Minibinder variants against a bacterial DUF2203 protein

A tryptophan in a loop is the most distinctive residue of this site on a bacterial DUF2203 domain-containing protein. Beside that loop, target helices present a mix of nonpolar and charged side chains to a helical minibinder of 64 residues.

Target sequence: MTTATKYFSPAEARSTLPLVRRIVKDILDTSREMRLTAEEIDDEYIKYNPQIKKMAEDINGFIAELEEIGCFYKDWNFNIGLVDFPAVIDNKEVMLCWKSDEDDIKFFHDIDAGYSGRKPIPEDYLNF

Starting binder sequence: DEEAAKRIAKLSNRAVSENVESQGLSEEDKKFLLLFFSLLFDEFGEAFVAGILNQILAYVEARR

Here is the predicted structure of the unmutated complex.
């Protein structure tokens, strides 16, 4: 576990986004495959299936890759993908918040507010 | 193991809190999360992991 928090500017998070998109795609593709494979297996045997276990481990590894970059995966039903990037706006720690169907990183929220508390990043801050 | 239980509870609470805000968790989503966490923490036994996850899911659902 790393104890150091990386803080992103919006520009820095935006430049990281192509890599983050690929990792999120891997998470979503693998979770979809895991669900589909589990549907083919009787409930009592799913947890012993080595392919299912491998896929769970792979998803965990992809989430860890995001954490190595310094950001955090947040969509735990694995439907679309949600990633938070720690940042500072007006001397306050916040999270820049990206949902994978969004072209760019344009929103943030307070640390404890979550997705529903998203606000647009102030225009003055977007270019830094 | 108490430390392991805290790690599992923290991770599960993060996962559920983010989803509840948007649409809540379907029963299929809850079943998938239970499977996923049970596989990642299989050294602790399925019943132990499921018990912790179910308590967190119930707590979060009650706050909706």
């Amino acid at each position: 576990m790393t104890t150091a928090t990386k803080y992103f500017s919006p520009a820095e998070a935006r430049s990281t986004l192509p890599l983050v998109r690929r990792i999120v795609k891997d998470i979503l593709d693998t979770s979809r495959e895991m669900r589909l494979t589990a549907e083919e297996i009787d409930d009592e045997y799913i947890k012993y299936n080595p392919q299912i276990k491998k896929m769970a481990e792979d998803i965990n590894g992809f989430i860890a890759e995001l954490e190595e970059i310094g950001c955090f995966y947040k969509d735990w039903n694995f439907n679309i993908g949600l990633v938070d990037f720690p940042a500072v706006i007006d001397n306050k720690e916040v999270m820049l918040c990206w949902k994978s169907d969004e072209d760019d990183i344009k929103f943030f929220h307070d640390i404890d507010a979550g997705y529903s508390g998203r606000k647009p990043i102030p225009e003055d801050y977007l270019n830094f | 193991d108490e430390e392991a239980a805290k790690r599992i509870a923290k991770l599960s609470n993060r996962a559920v809190s983010e989803n509840v805000e948007s649409q809540g968790l379907s029963e299929e989503d809850k079943k998938f999360l239970l499977l996923f966490f049970s596989l990642l923490f299989d050294e602790f036994g399925e019943a132990f992991v499921a018990g912790i996850l179910n308590q967190i899911l119930a707590y979060v659902e009650a706050r909706r």

At the start, binder helix 1 lies against the target loop around Trp76, while helix 2 reaches target Met34, Ile46, Ala56 and Ile59, with salt bridges around them. Each mutant is made from the template, meaning the best design so far, and compared with it. Every structure and binding outcome here comes from prediction, and none has been measured.

1. F32A removes a ring from binder helix 2 that rests against target Ser31, Met34, Arg35 and Phe78. Predicted affinity decreases sharply, and the starting design remains the template. The model cannot place the mutant with confidence. A methyl group probably leaves empty the space that the ring fills between the target's helix and loop.

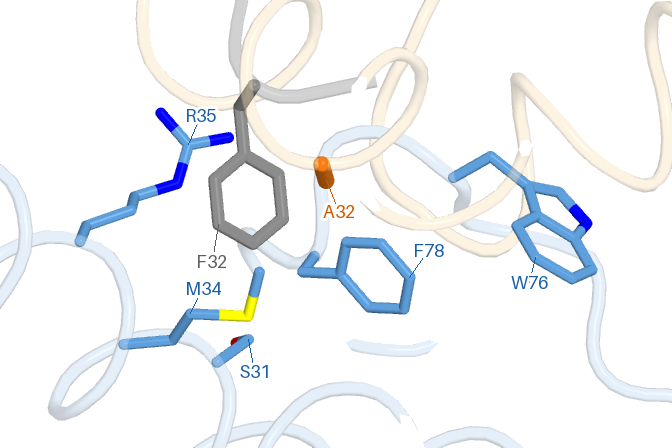
F32A laid onto the earlier pose, with the old side chain gray, the new one orange, and target residues including Met34, Arg35 and Phe78 blue. Throughout, dashed lines are the polar contacts of just the one model drawn; the discussion ignores those that don't recur across predictions.

2. E18Y replaces a helix 1 glutamate that forms a salt bridge with target Lys74 but also lies near the negative Asp84. Predicted affinity is essentially unchanged, so the replacement is set aside. The tyrosine lies against target Lys74, Asp75 and Leu82. Added packing and relief from repulsion may roughly repay the lost salt bridge.

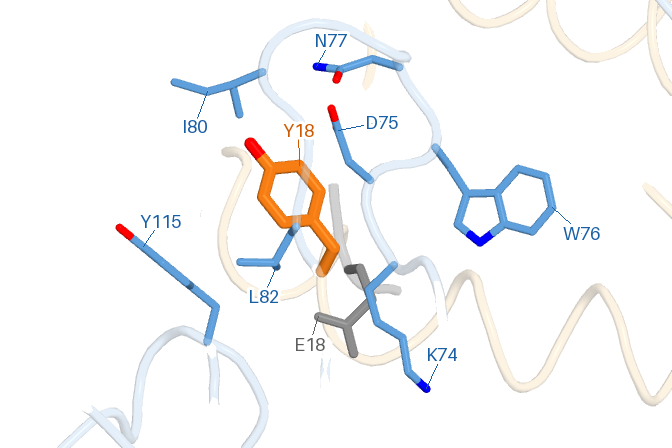
E18Y with nearby target residues, including Lys74, Asp75 and Leu82.

3. L33F enlarges a helix 2 leucine that only grazes target Trp76 and Phe78. By the model, this mutant is far less likely to bind, and it is dropped. No reliable pose emerges to show why, though the rigid ring may need more room than this position offers.

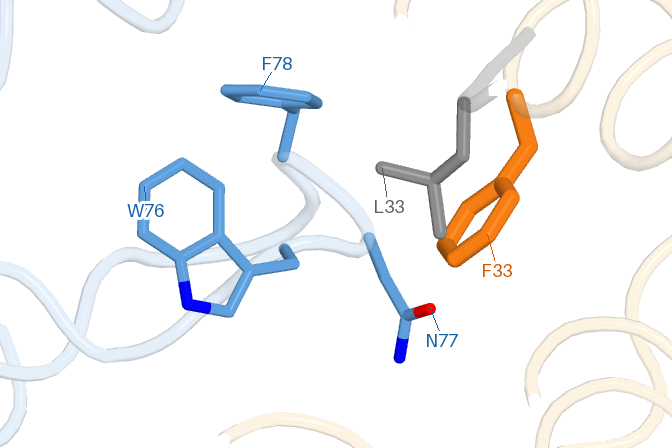
L33F beside target Trp76, Asn77 and Phe78.

4. F48H changes a helix 3 phenylalanine that has no consistent contact with the target. Predicted affinity increases greatly, and the mutant becomes the template. His48 hydrogen-bonds to target Asn60, and the pose shifts. Binder Leu33 now meets target Phe78, while binder Ser38 and Asp42 engage target Lys47. In exchange, binder Ala15 leaves target Trp76, and binder Leu39 loses its contact with Ile52 and its backbone hydrogen bond to Lys53. The polar ring plausibly suits the Asn60 amide, but the gain may also come from the new seating.

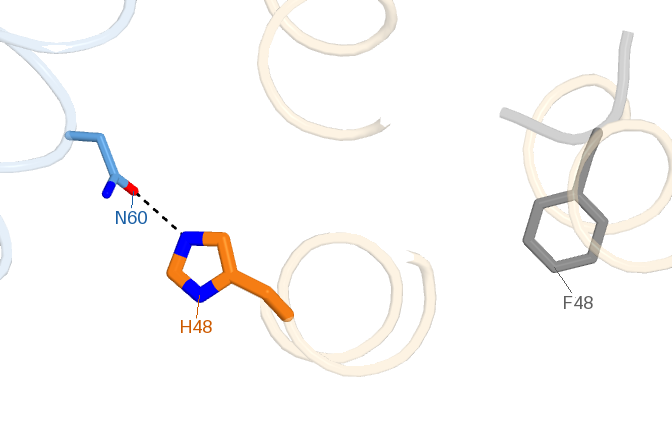
F48H near target Asn60, with the old binder laid onto the new pose.

5. N19Y replaces a helix 1 asparagine that hydrogen-bonds to target Asn77. The model rates the mutant more likely to bind, and Tyr19 joins His48 in the template. The tyrosine lies against target Trp76 and hydrogen-bonds to its backbone, while binder Phe32 loses touch with target Ser31. Tyrosine seems to fit because it offers the loop both an aromatic face and a polar tip.

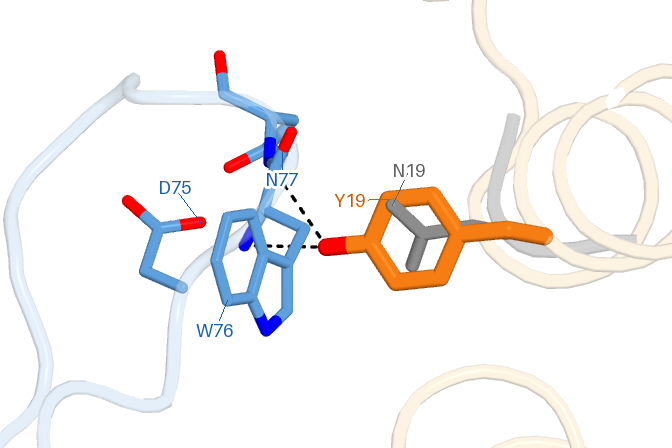
N19Y beside target Asp75, Trp76 and Asn77.

6. L25Y alters the loop between binder helices 1 and 2, where leucine rests on target Asn77. A large decrease in predicted affinity follows, and leucine stays. The tyrosine still touches Asn77. Binder Phe32 regains target Ser31, and binder Leu35 loses target Lys47. These small differences do not explain so large a loss.

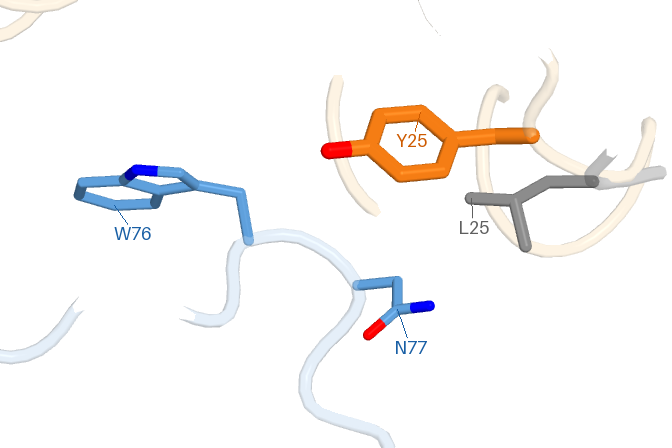
L25Y with target Trp76 and Asn77.

7. L35Q puts an amide in place of a helix 2 leucine that sits against target Met34, Ile46 and Lys47. The mutant is much less likely to bind, by the model, and is not kept. Gln35 only brushes target Asp43 and Ile46, and the pose shifts, moving binder Tyr19's hydrogen bond off the backbone of target Trp76. A polar group is probably a poor match for the greasy patch that leucine covers.

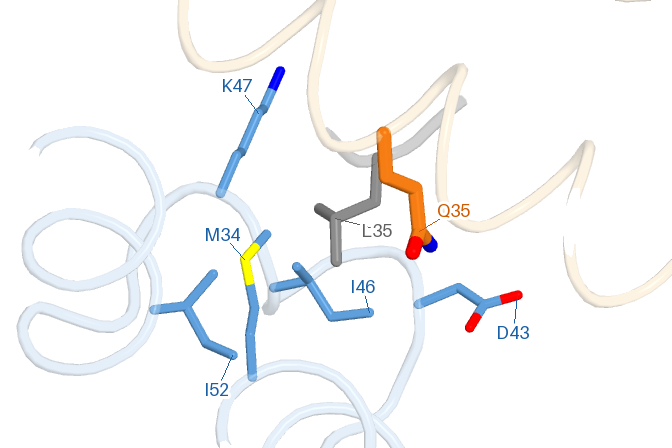
L35Q among target Met34, Asp43, Ile46, Lys47 and Ile52.

8. R63D reverses a charge near the end of helix 3, where arginine has no lasting target contact. Predicted affinity increases, and the template now carries N19Y/F48H/R63D. Asp63 lies against target Gly114 and hydrogen-bonds to the backbone of Tyr115 and Ser116, as well as to the Ser116 side chain. Binder Tyr59 and Ala62 also settle onto this second target loop. A short carboxylate readily accepts hydrogen bonds from backbone amides and hydroxyls, which likely anchors the helix end.

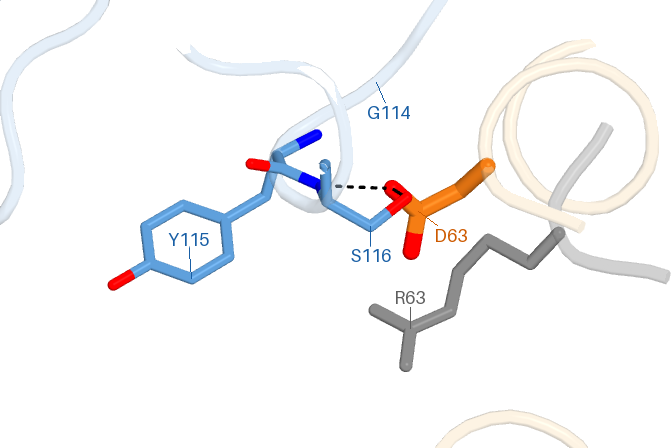
R63D beside target Gly114, Tyr115 and Ser116.

9. D1S changes the binder's first residue, which makes no regular contact with the target. Predicted affinity holds level, and the template keeps aspartate. Serine finds no partner either, so the charge of this side chain probably matters little.

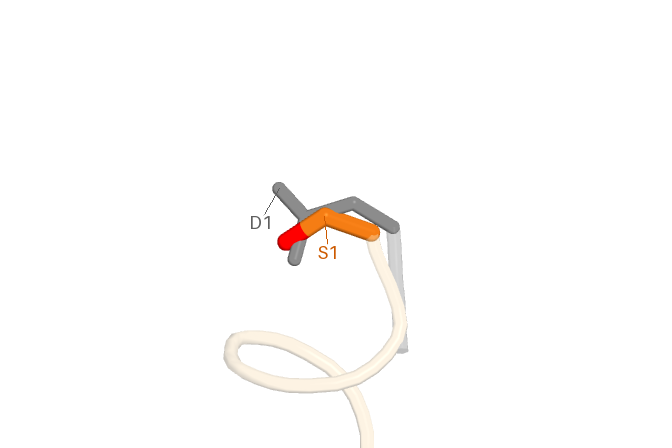
D1S, with no target residue close enough to draw.

10. L40H replaces a helix 2 leucine that lies against target Ala56 and Asn60. Predicted affinity decreases steeply, leaving the template as it is. The model finds no trustworthy pose for the mutant. A flat, polar ring may be unable to reproduce leucine's close fit over the small alanine.

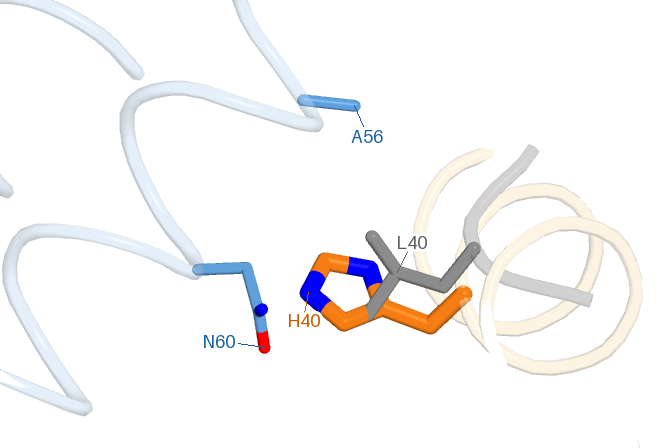
L40H with target Ala56 and Asn60.

11. L40F swaps the same leucine, on target Ala56 and Asn60, for a larger nonpolar side chain. By the model, binding becomes far less likely, and leucine is retained. Phe40 touches Asn60 but not Ala56. Binder His48 loses its hydrogen bond to target Asn60, and binder Tyr19 loses one to the backbone of target Asn77. Nonpolar character alone appears insufficient here without a matching shape.

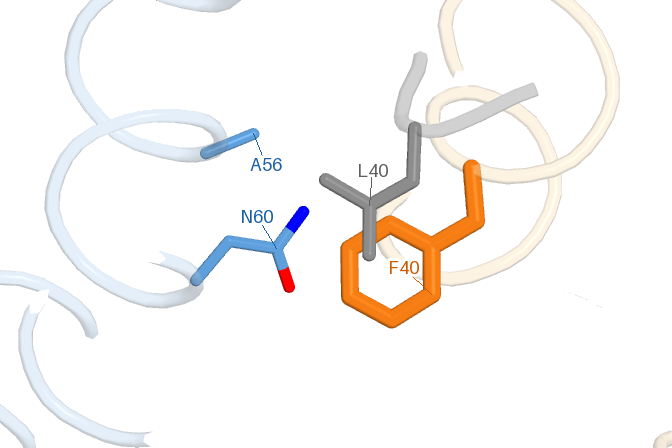
L40F beside target Ala56 and Asn60.

12. I56R introduces a positive charge in helix 3, where binder Ile56 rests against target Trp76. Predicted affinity shows a large decrease, and the replacement is dropped. Arginine makes no stable target contact, and binder Tyr19 loses both its packing on Trp76 and its hydrogen bonds to that loop's backbone. Isoleucine probably helps form a nonpolar seat for the tryptophan, which a long charged chain disrupts.

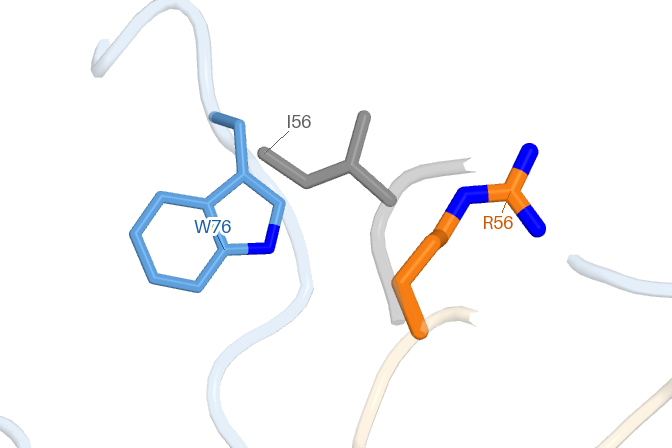
I56R with target Trp76.

13. E43G removes a helix 2 glutamate that touches target Glu57, placing two negative charges close together. The mutant is far less likely to bind in the model, so glutamate stays. Glycine has no consistent target contact, binder Tyr19 no longer rests on target Asn77, and binder Tyr59 leaves target Gly114 and Tyr115. Binder Glu28 also comes near target Glu39, another like-charged pair. Lost packing and glycine's tendency to loosen helices may outweigh any relief from repulsion.

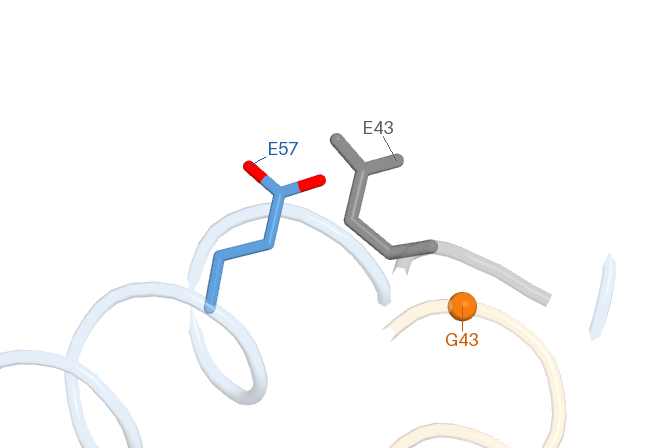
E43G near target Glu57.

14. L40A shortens the helix 2 leucine that covers target Ala56 and Asn60. Predicted affinity decreases greatly, and the template is unchanged. Alanine scarcely reaches Asn60. Binder Phe36 now touches that residue, but His48 loses its hydrogen bond to it, and helix 3 gives up some contact with target Gly114 and Tyr115. With histidine, phenylalanine and alanine all disfavored, this position seems to need leucine's size and branched shape.

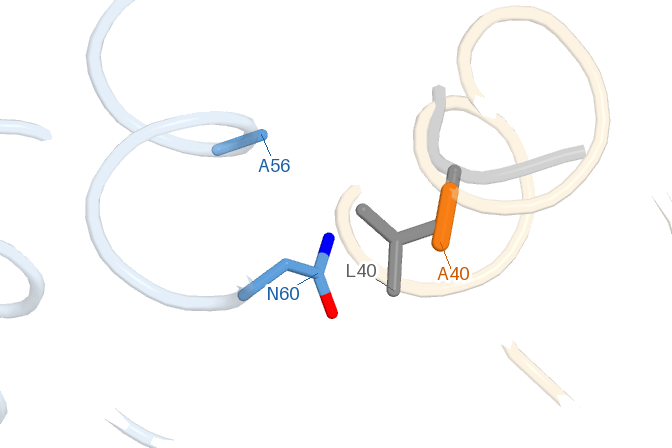
L40A with target Ala56 and Asn60.

15. I8L exchanges a helix 1 isoleucine, which has no persistent target contact, for its isomer. The model finds the mutant about as likely to bind, and isoleucine is kept. Leucine does not engage the target either, and presumably serves the binder's own fold equally well.

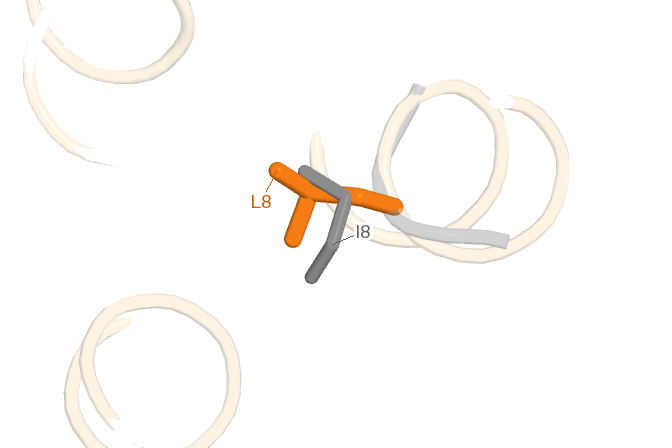
I8L, with no target residue near enough to be shown.

16. F32L puts a smaller nonpolar side chain in place of the helix 2 ring that fits against target Ser31, Met34, Arg35 and Phe78. Predicted affinity decreases strongly, so phenylalanine remains. Leu32 reaches only Met34 and Arg35. Binder Leu33 also loses target Phe78, and binder Tyr19 loses its hydrogen bond to the backbone of target Asn77. Together with F32A, this suggests that the full ring is needed to span the target's helix and loop.

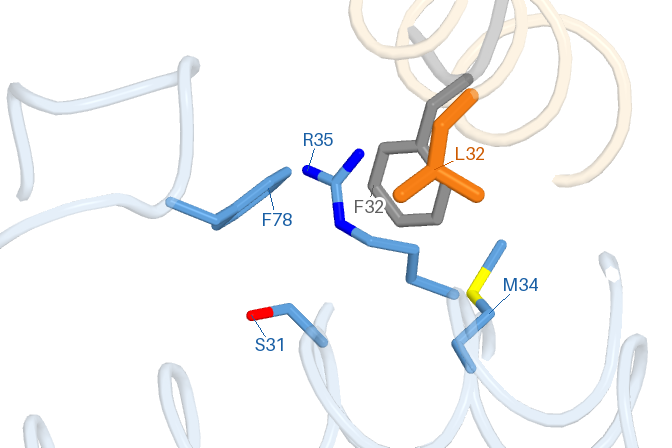
F32L among target Ser31, Met34, Arg35 and Phe78.

17. S38E adds a negative charge in helix 2, where serine hydrogen-bonds to target Lys47. Predicted affinity stays about the same, and the template keeps serine. Glu38 forms a salt bridge with that lysine. Binder Asp42 already pairs with it, which may leave little to gain from another carboxylate.

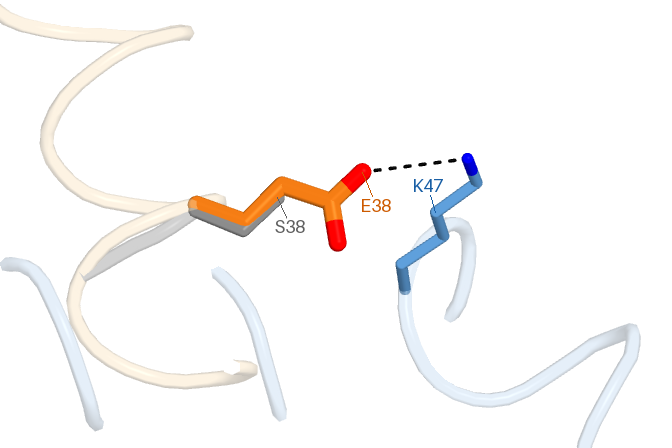
S38E beside target Lys47.

The best design of the series is N19Y/F48H/R63D. By the model it is far more likely to bind than the start, and its interface is predicted with confidence.

Final binder sequence: DEEAAKRIAKLSNRAVSEYVESQGLSEEDKKFLLLFFSLLFDEFGEAHVAGILNQILAYVEADR

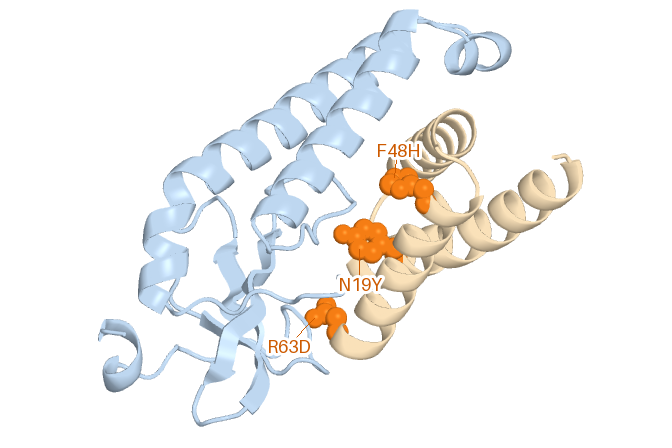
The whole final complex, with the target pale blue, the binder pale orange and the side chains of N19Y/F48H/R63D as orange spheres.

The predictions favor a closely fitted nonpolar face on binder helix 2. It has an aromatic ring at position 32 between target Met34 and Phe78, and leucines at 33 against Phe78, at 35 against Met34 and Ile46, and at 40 against Ala56 and Asn60. Around this face, binder Asp29, Lys31 and Asp42 pair with target Arg35, Asp43 and Lys47, although these salt bridges are not tested directly.

Beyond that core, the model favors binder Tyr19 and a nonpolar Ile56 against target Trp76, a hydrogen-bonding histidine at 48 for target Asn60, and an aspartate at 63 for the target loop from Gly114 to Ser116. It disfavors resizing the core side chains, putting polar or charged groups at binder positions 35, 40 or 56, and placing tyrosine at 25 or glycine at 43. Binder positions 1, 8, 18 and 38 tolerate the replacements tried, with no clear gain in predicted affinity.